# Nanobody substitutions against an AsnC family regulator

Our target is an AsnC family transcriptional regulator from Sphingomonadaceae.

Target sequence: MMQRFFIFVQAATGKASELGVAIAKSRISYIKDISSISGKWDLLLRVEIDGRRDVSQDVISQLFRFPNIVKTKTVVAYAVYDPADYTLEDDFD

Starting nanobody (the binder, numbered sequentially): QVQLQESGGGLVQAGESLRLSCAASGGTSSIYRMGWFRQAPGKEREFVASISVSKGTPYAMDFVKGRFTISRDNSKNTLYLQMNSLKPEDTAVYYCAAIVQINDNGGTINEAYWGQGTQVTVSS

Here is the predicted structure of the unmutated complex.
Amino acid sequence: MMQRFFIFVQAATGKASELGVAIAKSRISYIKDISSISGKWDLLLRVEIDGRRDVSQDVISQLFRFPNIVKTKTVVAYAVYDPADYTLEDDFD
Amino acid sequence: QVQLQESGGGLVQAGESLRLSCAASGGTSSIYRMGWFRQAPGKEREFVASISVSKGTPYAMDFVKGRFTISRDNSKNTLYLQMNSLKPEDTAVYYCAAIVQINDNGGTINEAYWGQGTQVTVSS
């Protein structure tokens, strides 16, 4: 079962860009994209993990190997509404 | 504030075993997970293994699976890493980590606390 998380990341002061690049270069397969964001948090990670909840938490906790991560906030995403999956008129035969 | 103290590192020959210990103190009631990370000279820090404080469920990376066993003694707030069949590539500073988790309005906030590290050197 695929689970999706959004992870907000607070970087060490002045290190947000360096951290975003470091995470991207690590090629961690469950991190699907990384955005620099405004506000309280510095980065937003979209994470997709196959497995049970406990395994997902273990994998997510590995992110702290990046020493410039100060804090994270994890939010679970339960549903995905991709516009590409929907048509409004010609739904086939 | 969580404080962590590692011990048990040292110099050993390939194929030998070591057991690392990590004693946790201060603010330990908020600890959600504990784990081991390592960093070899000139390399990035990497995750080794972790364990859930509440469930005791261990998780280890494939490169050490079958050789390393993580465990925790709840009564002593002590995390262990039993390292068997050691290889020269296991040479690194090993760090204990505690992940503190706090509920925050529909999500969780996580923060890592680190020990000072203990050196493990495996000679061929």
């Amino acid at each position: 079962m695929m689970q999706r998380f959004f992870i907000f990341v607070q970087a060490a002061t002045g290190k947000a860009s360096e951290l975003g690049v470091a995470i991207a270069k690590s090629r961690i397969s469950y991190i699907k994209d990384i955005s620099s964001i405004s506000g309280k948090w510095d980065l937003l990670l979209r994470v997709e993990i196959d497995g049970r909840r406990d395994v997902s938490q273990d994998v997510i906790s590995q992110l702290f190997r990046f020493p410039n991560i100060v804090k994270t906030k994890t939010v679970v995403a339960y549903a995905v509404y991709d516009p590409a999956d929907y048509t409004l008129e010609d739904d086939f035969d | 504030q969580v404080q962590l103290q590692e011990s048990g590192g040292g110099l050993v020959q390939a194929g030998e075993s070591l057991r690392l210990s990590c004693a946790a103190s201060g603010g330990t009631s908020s600890i959600y997970r504990m784990g081991w990370f390592r960093q070899a000279p000139g390399k990035e820090r990497e995750f080794v293994a972790s364990i859930s404080v509440s469930k005791g469920t261990p998780y280890a990376m494939d490169f050490v699976k079958g050789r390393f066993t993580i465990s925790r003694d709840n009564s002593k707030n002590t995390l262990y890493l039993q390292m068997n069949s050691l290889k020269p590539e296991d040479t690194a500073v090993y760090y204990c980590a505690a992940i503190v988790q706090i509920n925050d309005n529909g999500g969780t906030i996580n923060e890592a606390y680190w020990g000072q590290g203990t050196q493990v050197t495996v000679s061929s």

Every structure and outcome here is computed, with changes in binding judged by a model's assessment of each interface rather than by experiment.

## 1. Thr108→Asp, Ile109→Leu and Asn110→His

We begin in the binder's CDR3. Thr108 and Asn110 form backbone hydrogen bonds with target strand residues Thr74 and Thr72. Asn110 also touches target Phe64, and Ile109 rests against target Lys73.

The variant is more likely to bind, by the model, and becomes the current lead. Both backbone bonds survive, while Leu109 adds target Trp41 and His110 adds target Ile60. Broader packing may explain the gain, though we cannot credit any one substitution.

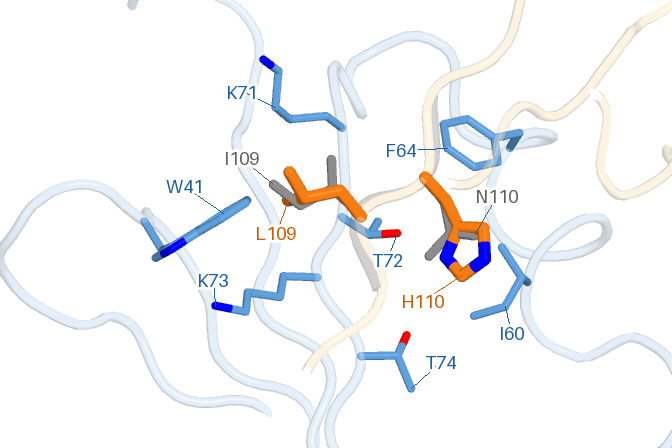
Asn110→His and Ile109→Leu near target Trp41, Ile60, Phe64 and Lys73, with old side chains gray, new ones orange and target residues blue. Throughout, dashed lines are the polar contacts of just the one model drawn; the text counts only contacts that most of the models share.

## 2. Leu109→Ser

Binder Leu109 lies against target Trp41 and Lys73. With serine here, the design is inferior by the score. Ser109 only grazes target Thr72 and Lys73, and binder Asp104 loses its salt bridge to Lys73. A small polar group probably cannot replace leucine's nonpolar surface.

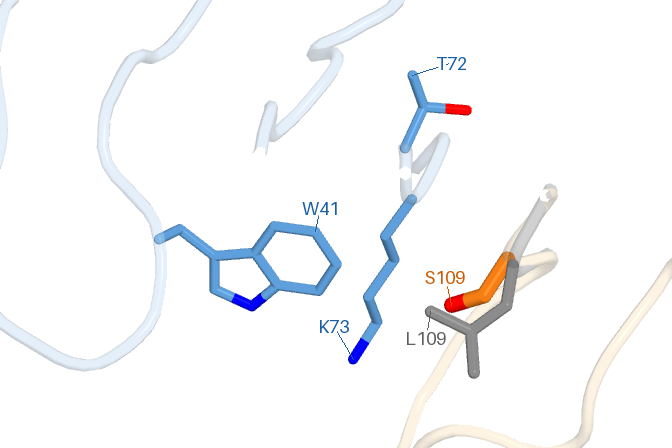
Leu109→Ser beside target Trp41, Thr72 and Lys73.

## 3. Asp108→Lys and Leu109→Asp

Binder Asp108 bonds to the backbone of target Thr74, next to Leu109's contacts with target Trp41 and Lys73. This pair is predicted to be strongly deleterious. Lys108 keeps the backbone bond, but Asp109 touches Lys73 without forming a salt bridge and loses Trp41. Charge may suit this spot poorly, although either substitution could be responsible.

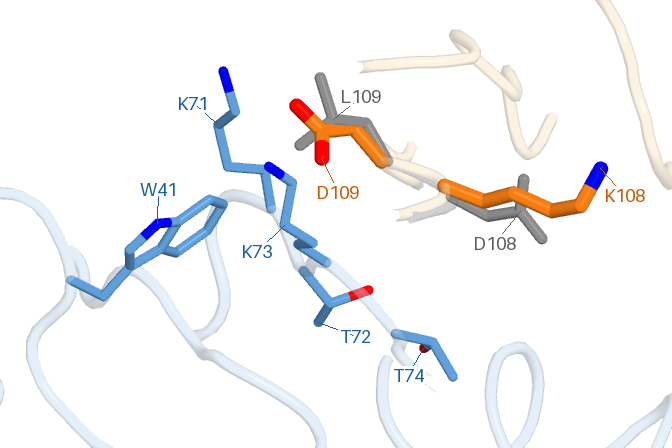
Leu109→Asp and Asp108→Lys near target Trp41, Lys73 and Thr74.

## 4. Leu109→Phe

What about an aromatic ring where binder Leu109 meets target Trp41 and Lys73? By the model, it is much less likely to bind. Phe109 reaches both residues, yet the salt bridge from binder Asp104 disappears, as does a hydrogen bond from binder Arg45 to target Phe64. Shape seems to matter alongside hydrophobicity.

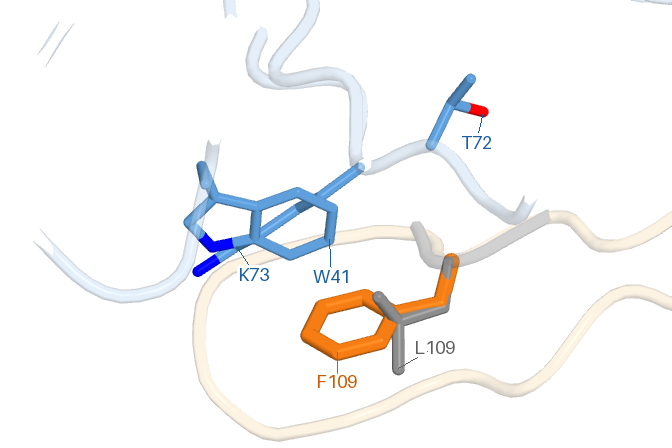
Leu109→Phe beside target Trp41 and Lys73.

## 5. Gly107→Lys

Gly107, also in CDR3, brushes target Lys73, Thr74 and Val75. Lysine is far inferior by the score, and the model cannot place the binder reliably. We have no new contacts to read, but the loop may need glycine's small size or flexibility.

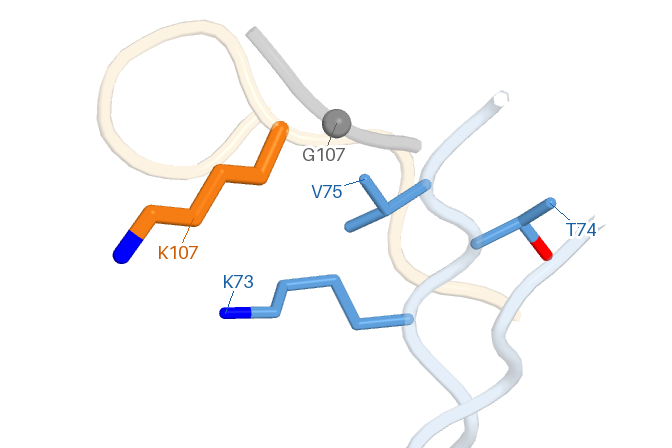
Gly107→Lys near target Lys73, Thr74 and Val75.

## 6. Ala112→Arg

Binder Ala112, late in CDR3, touches target Phe64. Arginine is predicted to be beneficial, and this variant takes over as the current lead.

The binder shifts its pose. Arg112 hydrogen-bonds to the backbone of target Phe64 and Phe66 and pairs backbones with target Val70. Binder Arg33 gains target Ser61 and Phe64, while binder Arg45 and Phe47 give up some contacts. Arginine's long reach and hydrogen-bond donors plausibly suit the carbonyls at the end of the target's helix.

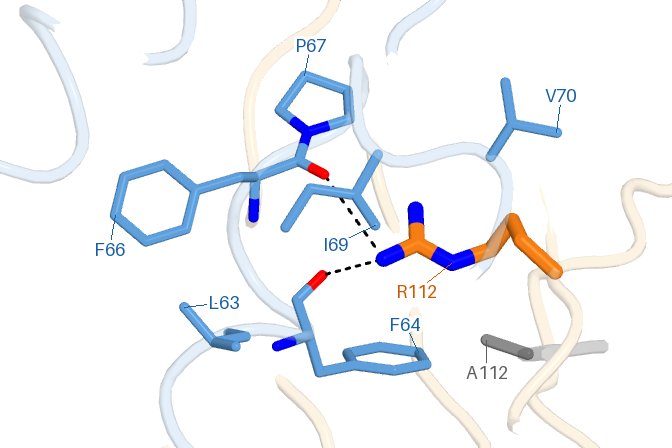
Ala112→Arg among target Phe64, Phe66 and Val70.

## 7. Asp108→Tyr, His110→Leu and Arg112→Val

Binder residues 108, 110 and 112 pair backbones with target Thr74, Thr72 and Val70. His110 also touches target Ile60, and Arg112 bonds to target Phe64 and Phe66.

The combination is inferior by the score. Backbone pairing persists and some packing is added, but valine cannot make arginine's side-chain bonds, and binder Arg33 lets go of target Ser61 and Phe64. Those losses may outweigh the additions.

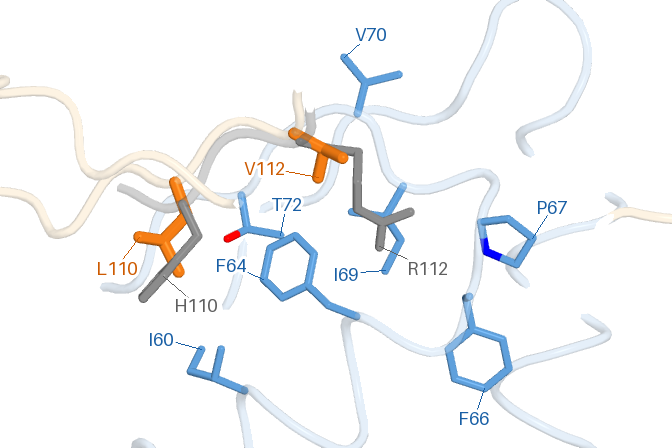
Arg112→Val and His110→Leu near target Ile60, Phe64, Phe66 and Val70.

## 8. Ile102→Thr and Asp108→Ile

In CDR3, Ile102 has no consistent partner, and Asp108 holds the backbone of target Thr74. The model rates this variant more likely to bind, so both substitutions enter the current lead. The contacts are unchanged and do not explain why. Isoleucine's preference for strand conformations is one possibility.

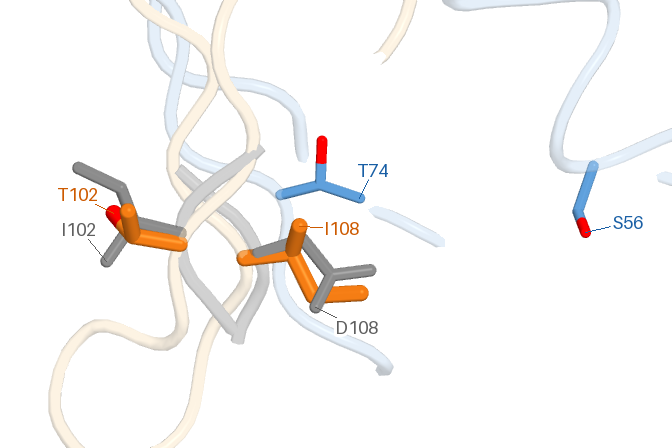
Asp108→Ile and Ile102→Thr with target Thr74 and Ser56.

## 9. Met34→Leu, Ala98→Glu and His110→Tyr

Met34 in CDR1 and Ala98 in CDR3 lie at the fringe of target Phe64, while binder His110 meets target Ile60 and Thr72. Together, the substitutions are predicted to be strongly deleterious, and no dependable pose emerges. Glutamate might put a charge in cramped, nonpolar surroundings, but we cannot separate the three effects.

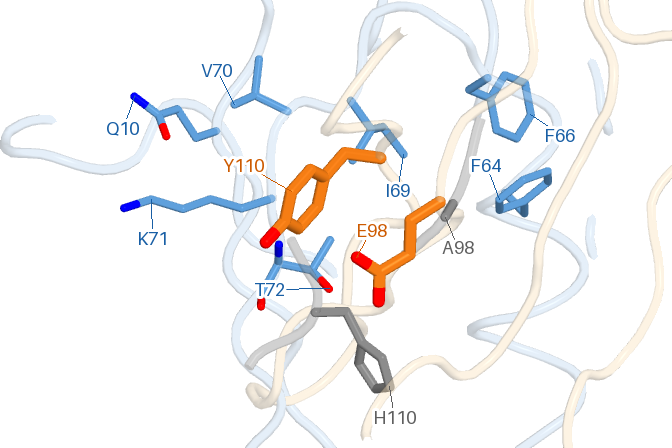
His110→Tyr and Ala98→Glu near target Phe64 and Thr72, with the variant overlaid on the earlier design's pose.

## 10. Leu109→Val

In the current lead, binder Leu109 rests against target Lys73. Valine is predicted to be neutral, and we keep leucine. Val109 touches target Lys71 as well as Lys73, so a branched aliphatic side chain appears sufficient here.

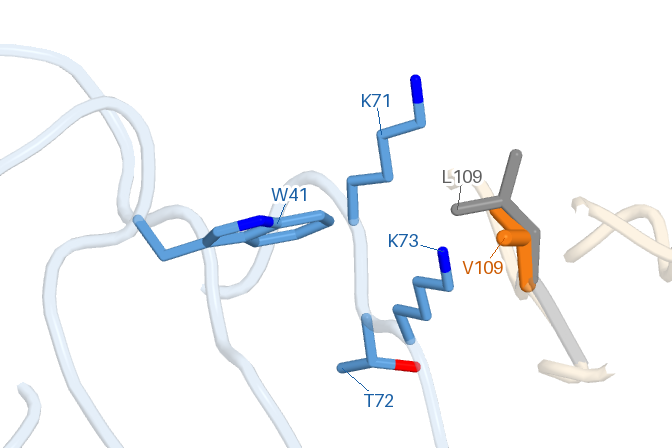
Leu109→Val near target Lys71 and Lys73.

## 11. Lys55→Phe

Over in CDR2, Lys55 makes no lasting contact with the target. The variant is about level by the score and is not carried forward. Phe55 only skims target Gln57, probably burying too little surface to matter.

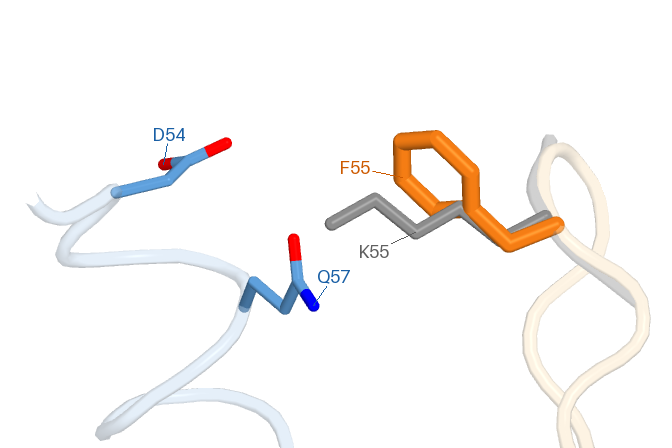
Lys55→Phe near target Asp54 and Gln57.

## 12. Asn105→Trp, Gly106→Val and Arg112→Val

Binder Asn105 lightly touches target Lys73, Gly106 has no regular partner, and Arg112 bonds to target Phe64, Phe66 and Val70. This variant is much less likely to bind, by the model. Trp105 finds no stable contact, and Val106 just grazes target Lys73 and Val75. The bonds to Phe64 and Phe66 vanish again, along with binder Arg33's contacts, which likely contributes.

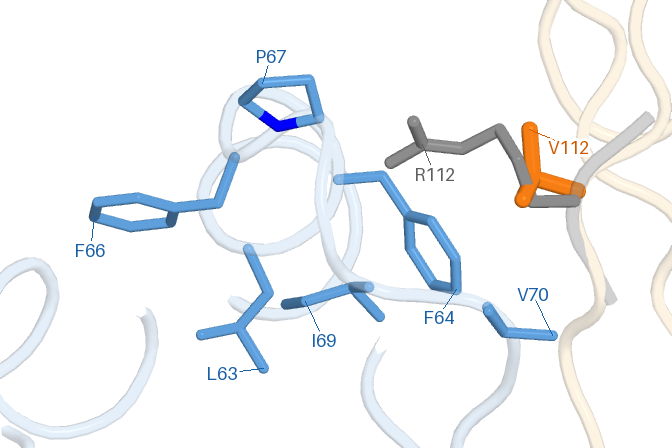
Arg112→Val near target Phe64, Phe66 and Val70.

## 13. Gln101→Glu

Gln101 in CDR3 does not consistently reach the target. The prediction for glutamate is neutral, leaving the current lead in place. Glu101 does gain a hydrogen bond to target Ser56, but that may merely offset the cost of shedding water.

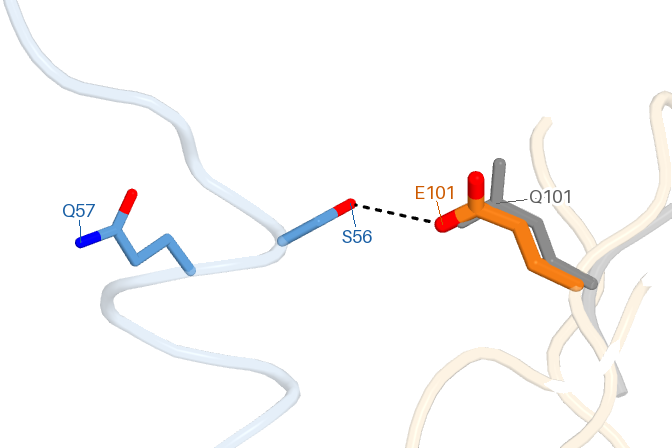
Gln101→Glu beside target Ser56 and Gln57.

## 14. Asp104→Trp, His110→Trp and Arg112→Trp

Binder Asp104 forms a salt bridge with target Lys73, His110 touches target Ile60, and Arg112 bonds to target Phe64 and Phe66. Three tryptophans prove far inferior by the score. Trp112 spreads across a broad target patch, including Leu63, Ile69 and Val70, but arginine's side-chain bonds and the salt bridge are gone. Bulk apparently does not compensate.

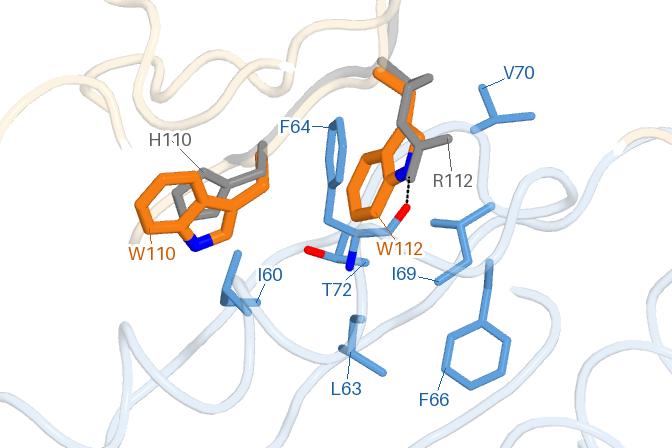
Arg112→Trp and His110→Trp near target Ile60, Leu63, Phe64 and Val70.

## 15. Ile99→Leu and Asp104→Ile

In CDR3, Ile99 sits against target Phe64, and Asp104 bonds to target Lys73. The model finds this variant about as likely to bind, and it is not retained. Both new residues keep those neighbors, but the salt bridge is lost, as is binder Leu109's contact with Lys73. The salt bridge therefore seems dispensable, at least in this pairing.

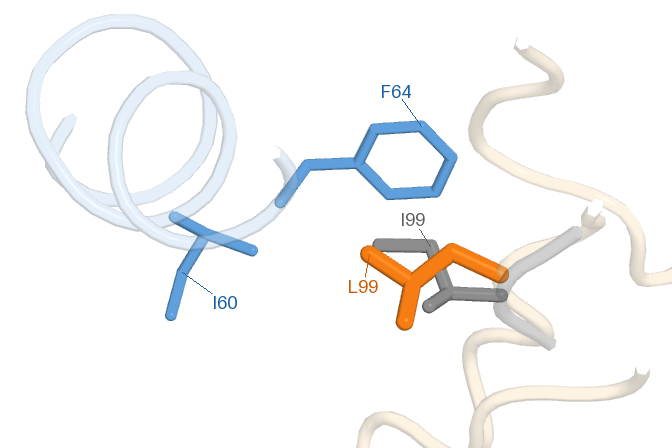
Ile99→Leu near target Ile60 and Phe64.

## 16. Gly107→Tyr and Arg112→Val

Binder Gly107 skims target residues 73 to 75, while Arg112 bonds to target Phe64 and Phe66. The predicted effect is strongly deleterious. Tyr107 settles against target Lys73 and Val75, but Arg112's side-chain bonds and binder Arg33's contacts are again missing. Losing either glycine or arginine could account for the drop.

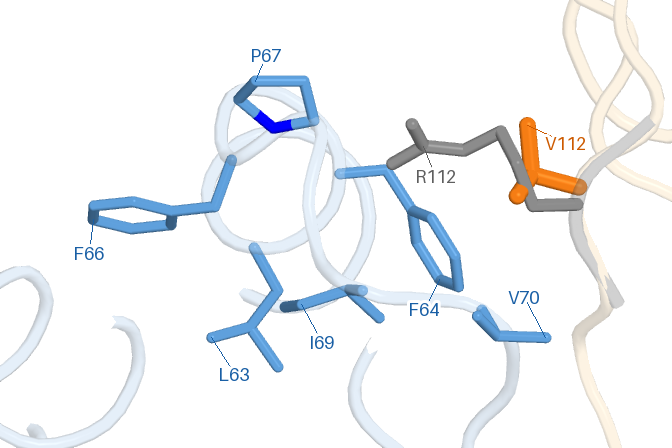
Arg112→Val beside target Phe64, Phe66 and Val70.

## The final design

Variant 8 is the best overall, far superior to the start by the score and with a confidently predicted interface. It carries Ile102→Thr, Thr108→Ile, Ile109→Leu, Asn110→His and Ala112→Arg.

Final sequence: QVQLQESGGGLVQAGESLRLSCAASGGTSSIYRMGWFRQAPGKEREFVASISVSKGTPYAMDFVKGRFTISRDNSKNTLYLQMNSLKPEDTAVYYCAAIVQTNDNGGILHERYWGQGTQVTVSS

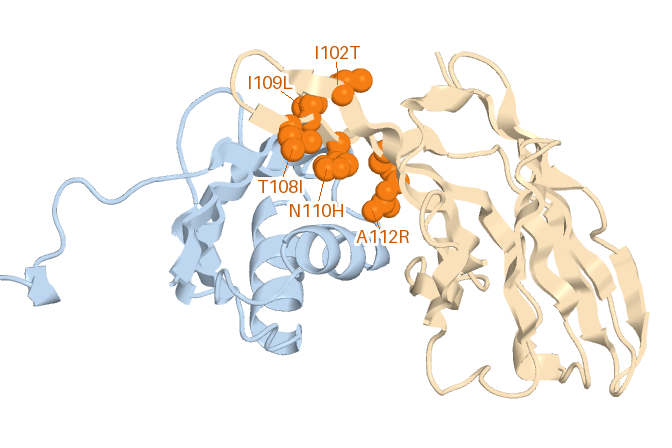
The final complex, with the target pale blue, the binder pale orange and side chains that differ from the start as orange spheres.

So what does this target want? The predictions favor a CDR3 whose residues 108, 110 and 112 pair backbones with target Thr74, Thr72 and Val70, while binder Arg33, Phe37, Phe47 and Ile99 surround target Phe64. They favor arginine at binder position 112, bonding to the target's backbone, and leucine or valine at 109, against target Lys73. Isoleucine at 108 and histidine at 110 also fit, though neither is tested alone.

The predictions argue against serine, phenylalanine and probably aspartate at 109, against a large residue in place of Gly107, and against trading Arg112's hydrogen bonds for hydrophobic contact.